Q: A tyrosine stands out on one helix of the cyanobacterial ribonuclease VapC, at a site it shares with phenylalanines and charged side chains. How does an 86-residue minibinder meet that surface?

The target is MYLLDTNVCIALMKGDRRAALQFNRVFPQCYTTSIVVAELYKGVFGSQQIQRNLQALEELTTYLTVESFDLTAAEEFGRIQAELKQLGRPTGEIDALIAAVARSRSAILVTNNTRHFENIAHLQLEDWLKL

The starting binder is SLDKKKMQEILDDMKDSVAELSPFVKFLHKQIVKELNSKEPSIEKLTTLTEHMLDNVIILEDEDKEVPFEKVKELAKKAIKVLEEQ

Folding the sequences together gives this model.
């Protein structure tokens, strides 16, 4: 199971070759989360091409299963934040929410910002934009 | 107006070849067929999906695979041309 973060989803929507290649490798095991989709909608409605970007987002959600932020992920979020506090290595709250969904499902988190997540134990990472 | 019969013929002609390329290209082909057979097919949506399928075929070709990419590429370009003539 591969859980895609916001930047990777944007890269797919823009036709980035690196992201598209890896997506073809692992489809249909590609997922995202409602937290990421919320960020994508924020970007769409803040853009100068709302209708074009809505259409791209709508298409993306036909390719990906959108995982909910459920109670299991909520517990995992609390554990992650406590672990990071003990290390003195805080991360952004949105990143921690996404990591919580990925870790709660034993998914590989796909991100080009691996440094944002590297201090989270038991979380596998892949960077599709590095190649 | 959409030439549904011509589009259907093109999509049928590529069906076996897309199944050999990748699960995602096969999925995109299925989505194009689904839209074509919907109650009110959108030329814009059909064009976007078909262009997306072609782009992925081209990306997979760059992986130096021994799969017949040329047939799918030509049929996808033919489908785009049919959609553009609407």

A: Every structure and every effect on binding here is computed by a predictive model, not measured. From binder helix 2, P23, F24, F27 and L28 cover an aromatic patch formed by the target's F23, F27 and that tyrosine, Y63. Binder helix 3 stretches from target E59 to target L21 and R17. Binder S22 and N56 hydrogen-bond to target N24.

Q: What does F27K in binder helix 2 do?

A: It is predicted to weaken binding greatly. The phenylalanine rests against target F27, T62 and Y63, whereas the lysine variant cannot be placed reliably on the target. A flexible, charged side chain is probably a poor substitute for a ring on this aromatic surface.

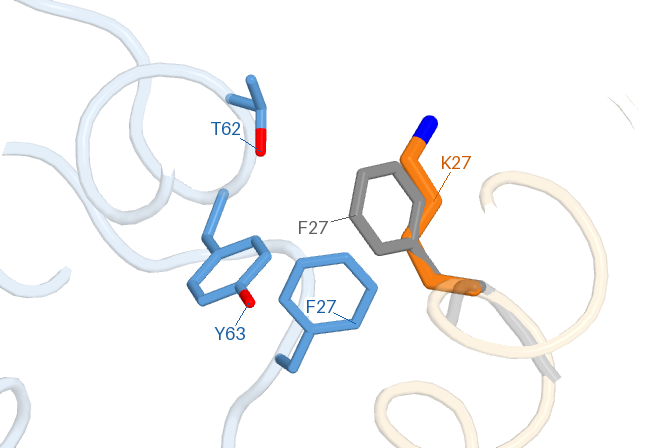
F27K laid onto the earlier design's pose, with the old side chain in gray, the new one in orange and target F27, T62 and Y63 in blue. Here and below, any dashes link polar atoms that lie close in one sampled model; a bond that most other predictions lack is treated as absent in the text.

Q: And E63V, in helix 3?

A: Predicted binding is essentially unchanged, so the starting design remains the template, the best so far and the base for further mutations. Glutamate and valine both lean on target L21, which suggests that this contact needs no charge.

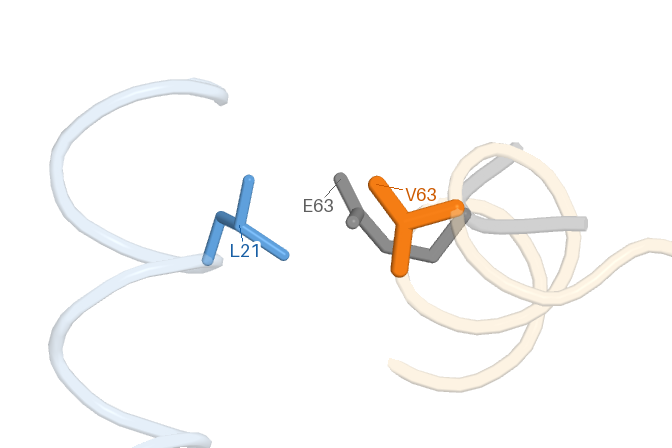
Binder mutation E63V beside target L21.

Q: What about its neighbour, with D62I?

A: The modelled interface deteriorates. Binder D62 forms a salt bridge with target R17, which isoleucine cannot supply. That loss is the likely cause, although the variant's position is too uncertain to reveal its contacts.

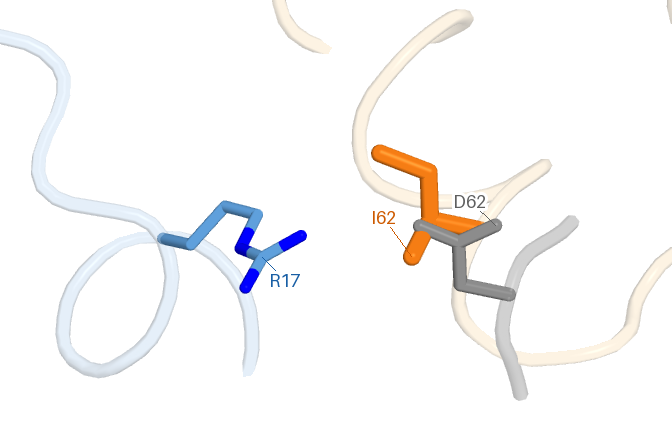
Binder mutation D62I with target R17.

Q: How does L49R, earlier in helix 3, fare?

A: This variant is expected to be a much stronger binder, and it becomes the template. Leucine only grazes target E59 and Y63, while arginine lies against E59 and forms a salt bridge with it. Its length and positive charge appear well matched to this acidic part of the site.

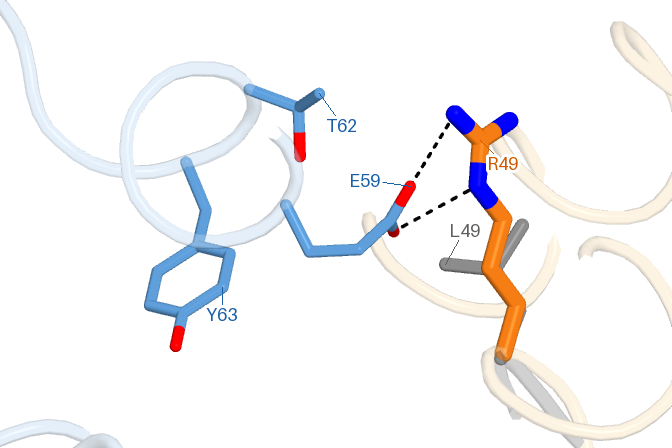
Binder mutation L49R near target E59, T62 and Y63.

Q: With R49 in place, what comes of F24V in helix 2?

A: It is predicted to diminish binding sharply. Binder F24 nestles among target F23, N24, F27 and Y63, and with valine no dependable arrangement of the complex emerges. The small, branched side chain presumably cannot fill the space the ring occupies.

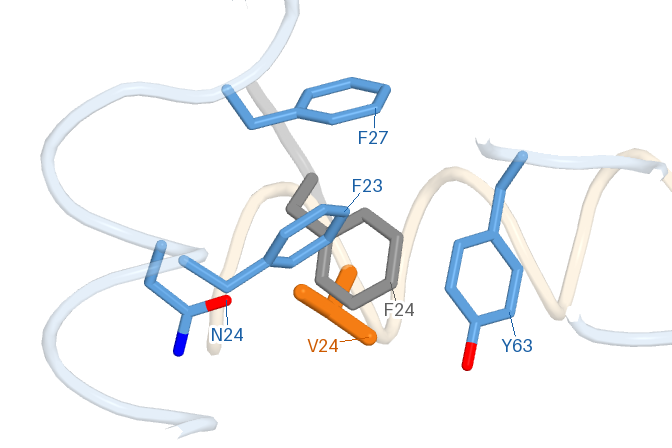
Binder mutation F24V among target F23, N24, F27 and Y63.

Q: What if helix 3 carries L60Q?

A: A weaker binder is expected. Leucine sits against target N24, but glutamine finds no lasting contact with the target. Facing a polar residue does not guarantee a hydrogen bond, and here a nonpolar fit seems more useful.

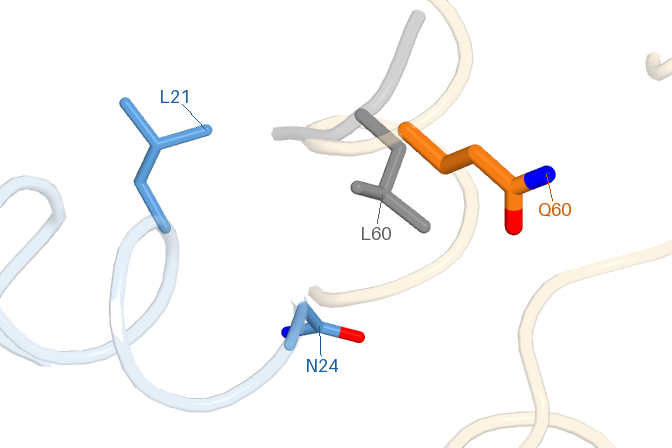
Binder mutation L60Q with target L21 and N24.

Q: Back at binder position 49, what does R49M do?

A: The mutation is predicted to weaken binding, so arginine stays. Methionine is long but uncharged: it loses the salt bridge and merely brushes target E59. Length alone apparently cannot replace the charge pairing.

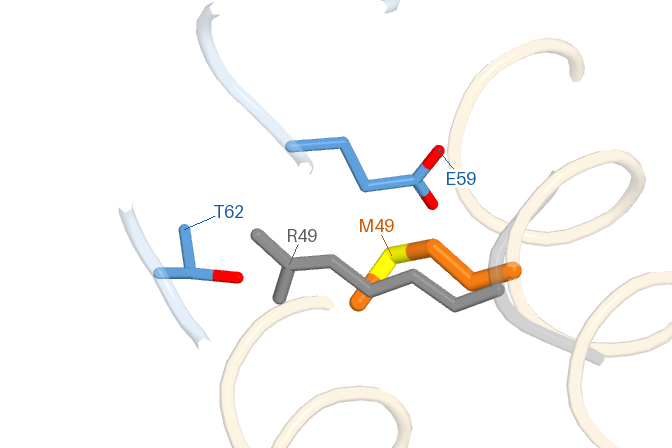
Binder mutation R49M beside target E59 and T62.

Q: And F24Y on the binder?

A: The modelled interface deteriorates. Tyrosine meets target F23, N24, F27 and Y63 just as phenylalanine does, so the contacts do not explain the result. Possibly the added hydroxyl is awkward to accommodate in the patch.

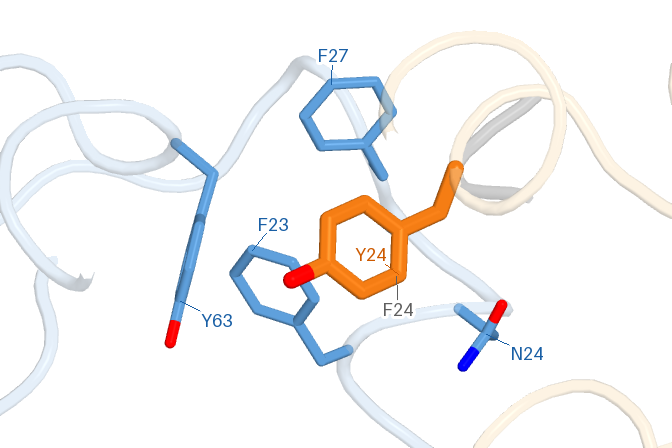
Binder mutation F24Y among target F23, N24, F27 and Y63.

Q: How does the binder respond to F27L?

A: It is expected to be a weaker binder. Leucine still reaches target F27 and Y63 but no longer T62. Elsewhere, binder Q31 gains hydrogen bonds to target T62, including its backbone, while binder E63 loses a salt bridge that it makes with target R17 in the template. The new bonds apparently do not make up for the losses.

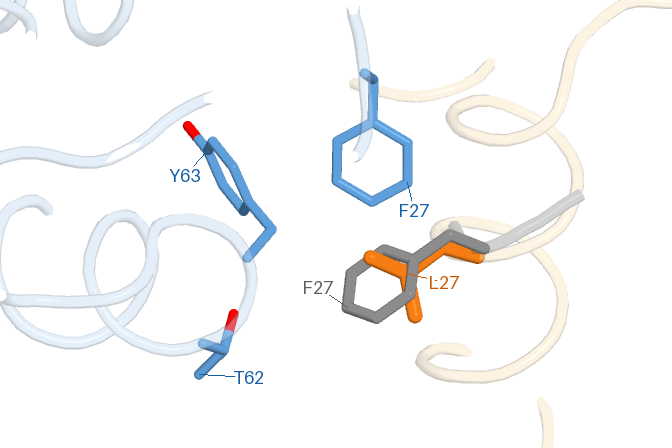
Binder mutation F27L with target F27, T62 and Y63.

Q: What is the effect of K45Y, in helix 3?

A: It is predicted to diminish binding. Lysine forms a salt bridge with target E58, whereas tyrosine has no consistent partner on the target. Binder H52 picks up hydrogen bonds to target E59 and Y63, but the positive charge facing this acidic stretch seems to be worth more.

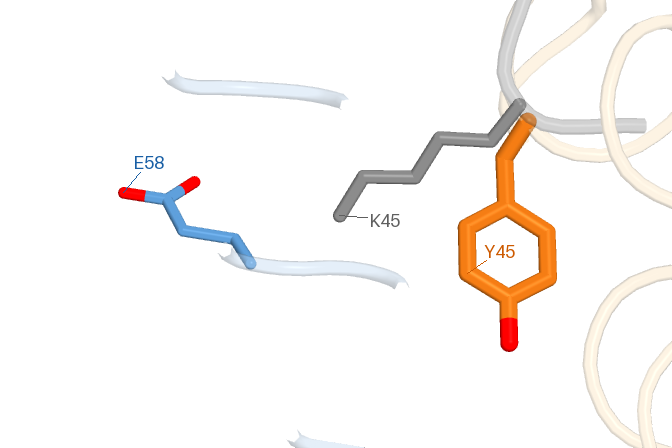
Binder mutation K45Y beside target E58.

Q: What about F27I on the binder?

A: The modelled interface deteriorates severely. Isoleucine holds on to target F27 but loses T62 and Y63. Branching close to the backbone may restrict its reach more than leucine's. Since lysine also fares badly, the position seems to call for a broad, flat, nonpolar side chain.

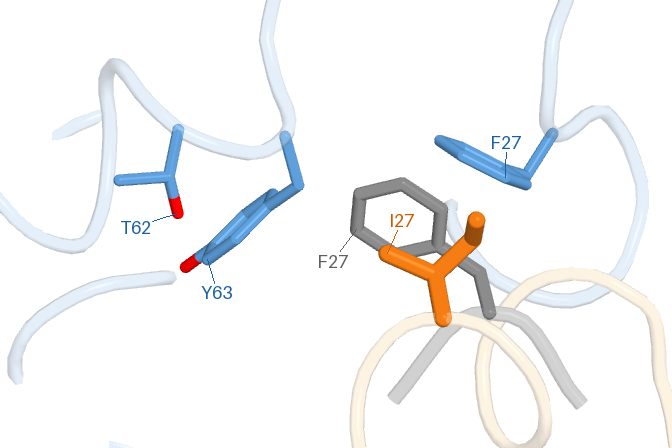
Binder mutation F27I with target F27, T62 and Y63.

Q: And R49N, in helix 3?

A: This is predicted to weaken binding. Short, neutral asparagine scarcely reaches target E59, and arginine's salt bridge is gone. Binder H52 gains a hydrogen bond to that glutamate, while binder E63 loses its bridge to target R17. Leucine, methionine and asparagine all trail arginine, which points to charge as the advantage.

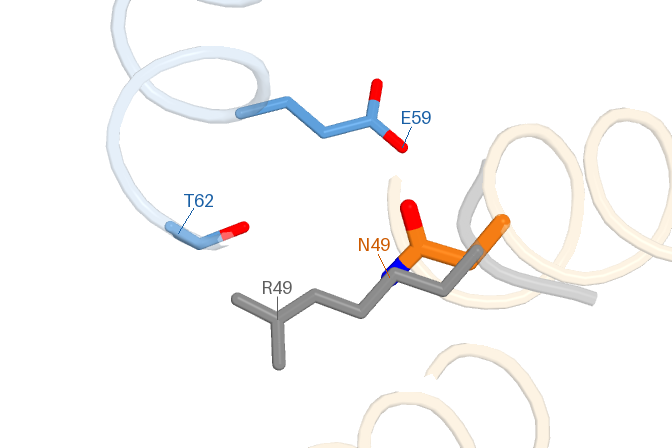
Binder mutation R49N near target E59 and T62.

Q: Further along that helix, what does I59F do?

A: Predicted binding stays about level, and the template keeps isoleucine. Both side chains lie against target R17 and L21, and phenylalanine also reaches A20. There seems to be room for a ring, but touching more of the target does not automatically help.

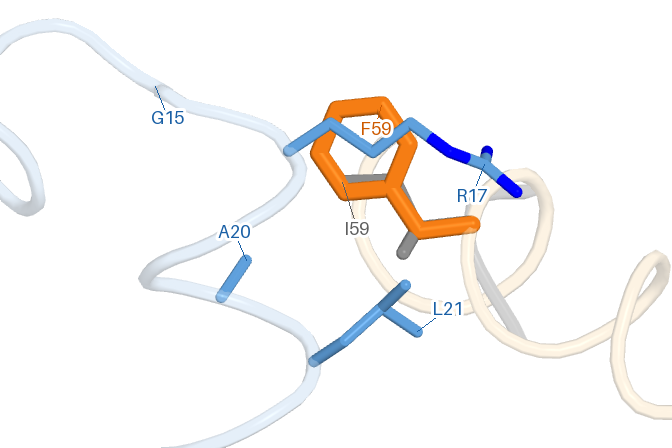
Binder mutation I59F with target G15, R17, A20 and L21.

Q: What about D55F, a helical turn away?

A: It is predicted to boost binding, and it joins R49 in the template. Aspartate makes no sustained contact, while phenylalanine settles against target G15, R17 and A20. The ring probably helps by covering unused surface, since glycine and alanine are small enough to let it come close. The gain comes even though binder E63 loses its salt bridge to target R17.

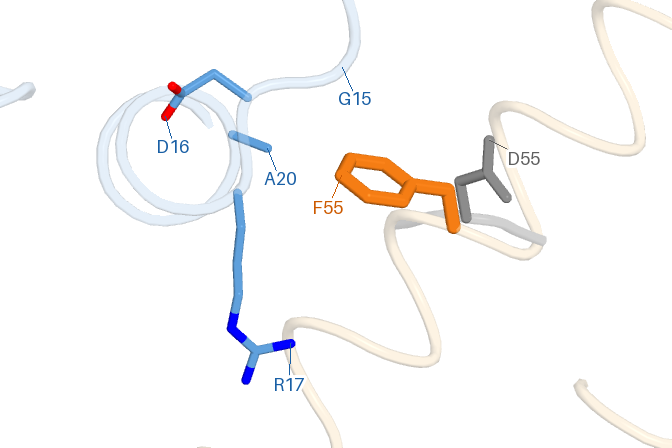
Binder mutation D55F near target G15, D16, R17 and A20.

Q: How does F24V behave on this new template?

A: Once more, a far weaker binder is expected. This time the contacts can be read: valine touches target F23, N24 and F27 but loses Y63. That supports the idea that a ring is needed to span the patch, even with binder F55 in place.

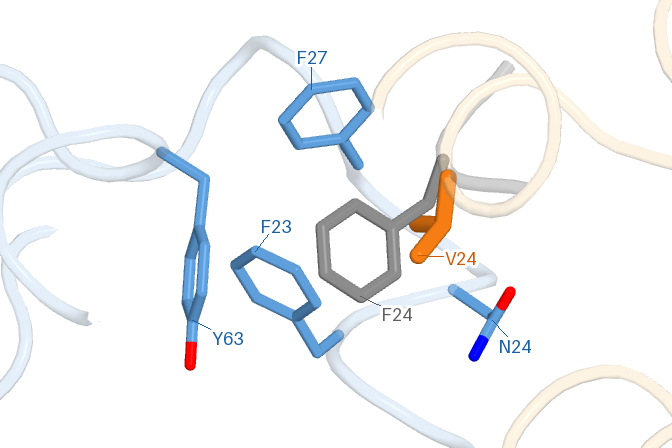
Binder mutation F24V with target F23, N24, F27 and Y63.

Q: What happens with F69A, in a binder loop?

A: The modelled interface improves, and the mutation is carried into the template. Neither phenylalanine nor alanine is in regular contact with the target, so the contacts offer no explanation. An indirect effect on the binder's own shape is possible, but only a guess.

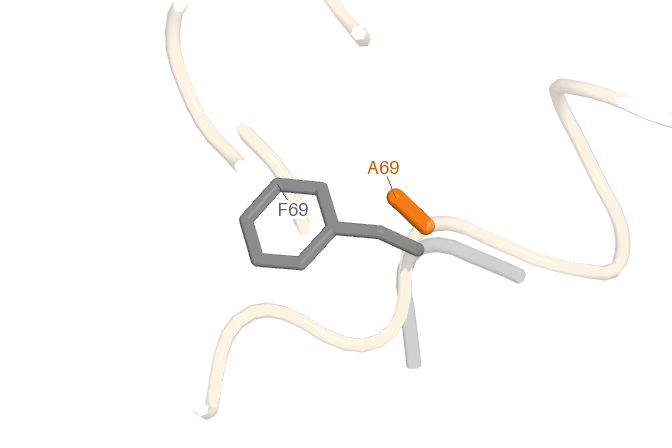
Binder mutation F69A, with no target residue close enough to be drawn.

Q: And I59D, in helix 3?

A: It is predicted to diminish binding greatly, so isoleucine stays. Aspartate still touches target R17 and adds a salt bridge to it, but gives up target L21. Binder E61 also gains a bridge to R17, while binder D62 loses its own and binder E63 leaves L21. The new acid probably competes for an arginine that already has a partner, while sacrificing nonpolar contact that isoleucine and phenylalanine both provide.

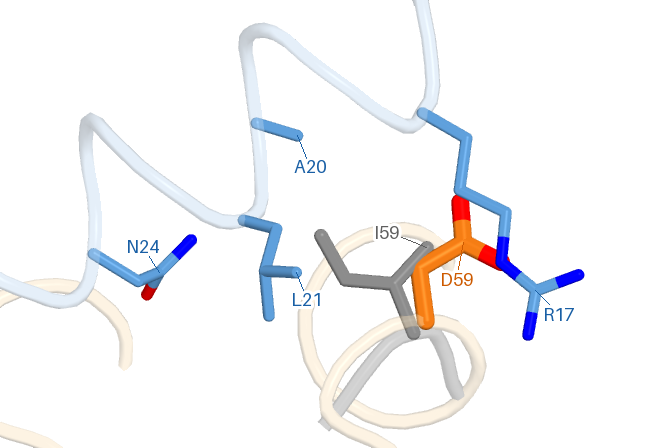
Binder mutation I59D among target R17, A20, L21 and N24.

Q: Which design comes out best overall?

A: The one combining L49R, D55F and F69A. It is expected to be a much stronger binder than the starting design, and its interface is predicted with confidence.

Its sequence is SLDKKKMQEILDDMKDSVAELSPFVKFLHKQIVKELNSKEPSIEKLTTRTEHMLFNVIILEDEDKEVPAEKVKELAKKAIKVLEEQ

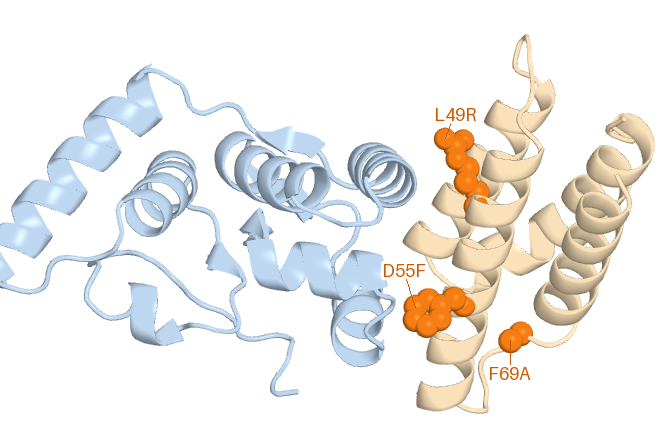
The whole final complex, with the target in pale blue, the binder in pale orange and the side chains that differ from the start as orange spheres.

Q: So what does this target want from a binder?

A: The predictions favor phenylalanines at binder positions 24 and 27, covering the aromatic patch around target F27 and Y63. Facing target E58 and E59, they favor positive side chains, here binder K45 and R49. At the other end, they favor a ring at binder position 55 over target G15 and A20, a sizeable nonpolar residue at binder position 59 against target L21, and binder D62 paired with target R17. Binder L60 is preferred to glutamine beside target N24, whose hydrogen bonds to binder S22 and N56 persist but are not tested by any variant. Binder position 63 tolerates valine, and alanine is favored over phenylalanine at position 69 for unclear reasons.

The predictions argue against aliphatic or charged replacements for the helix 2 rings, and even against tyrosine at binder position 24. They also discourage removing the binder's charges at positions 45, 49 and 62, or trading the nonpolar contact at position 59 for a salt bridge to target R17.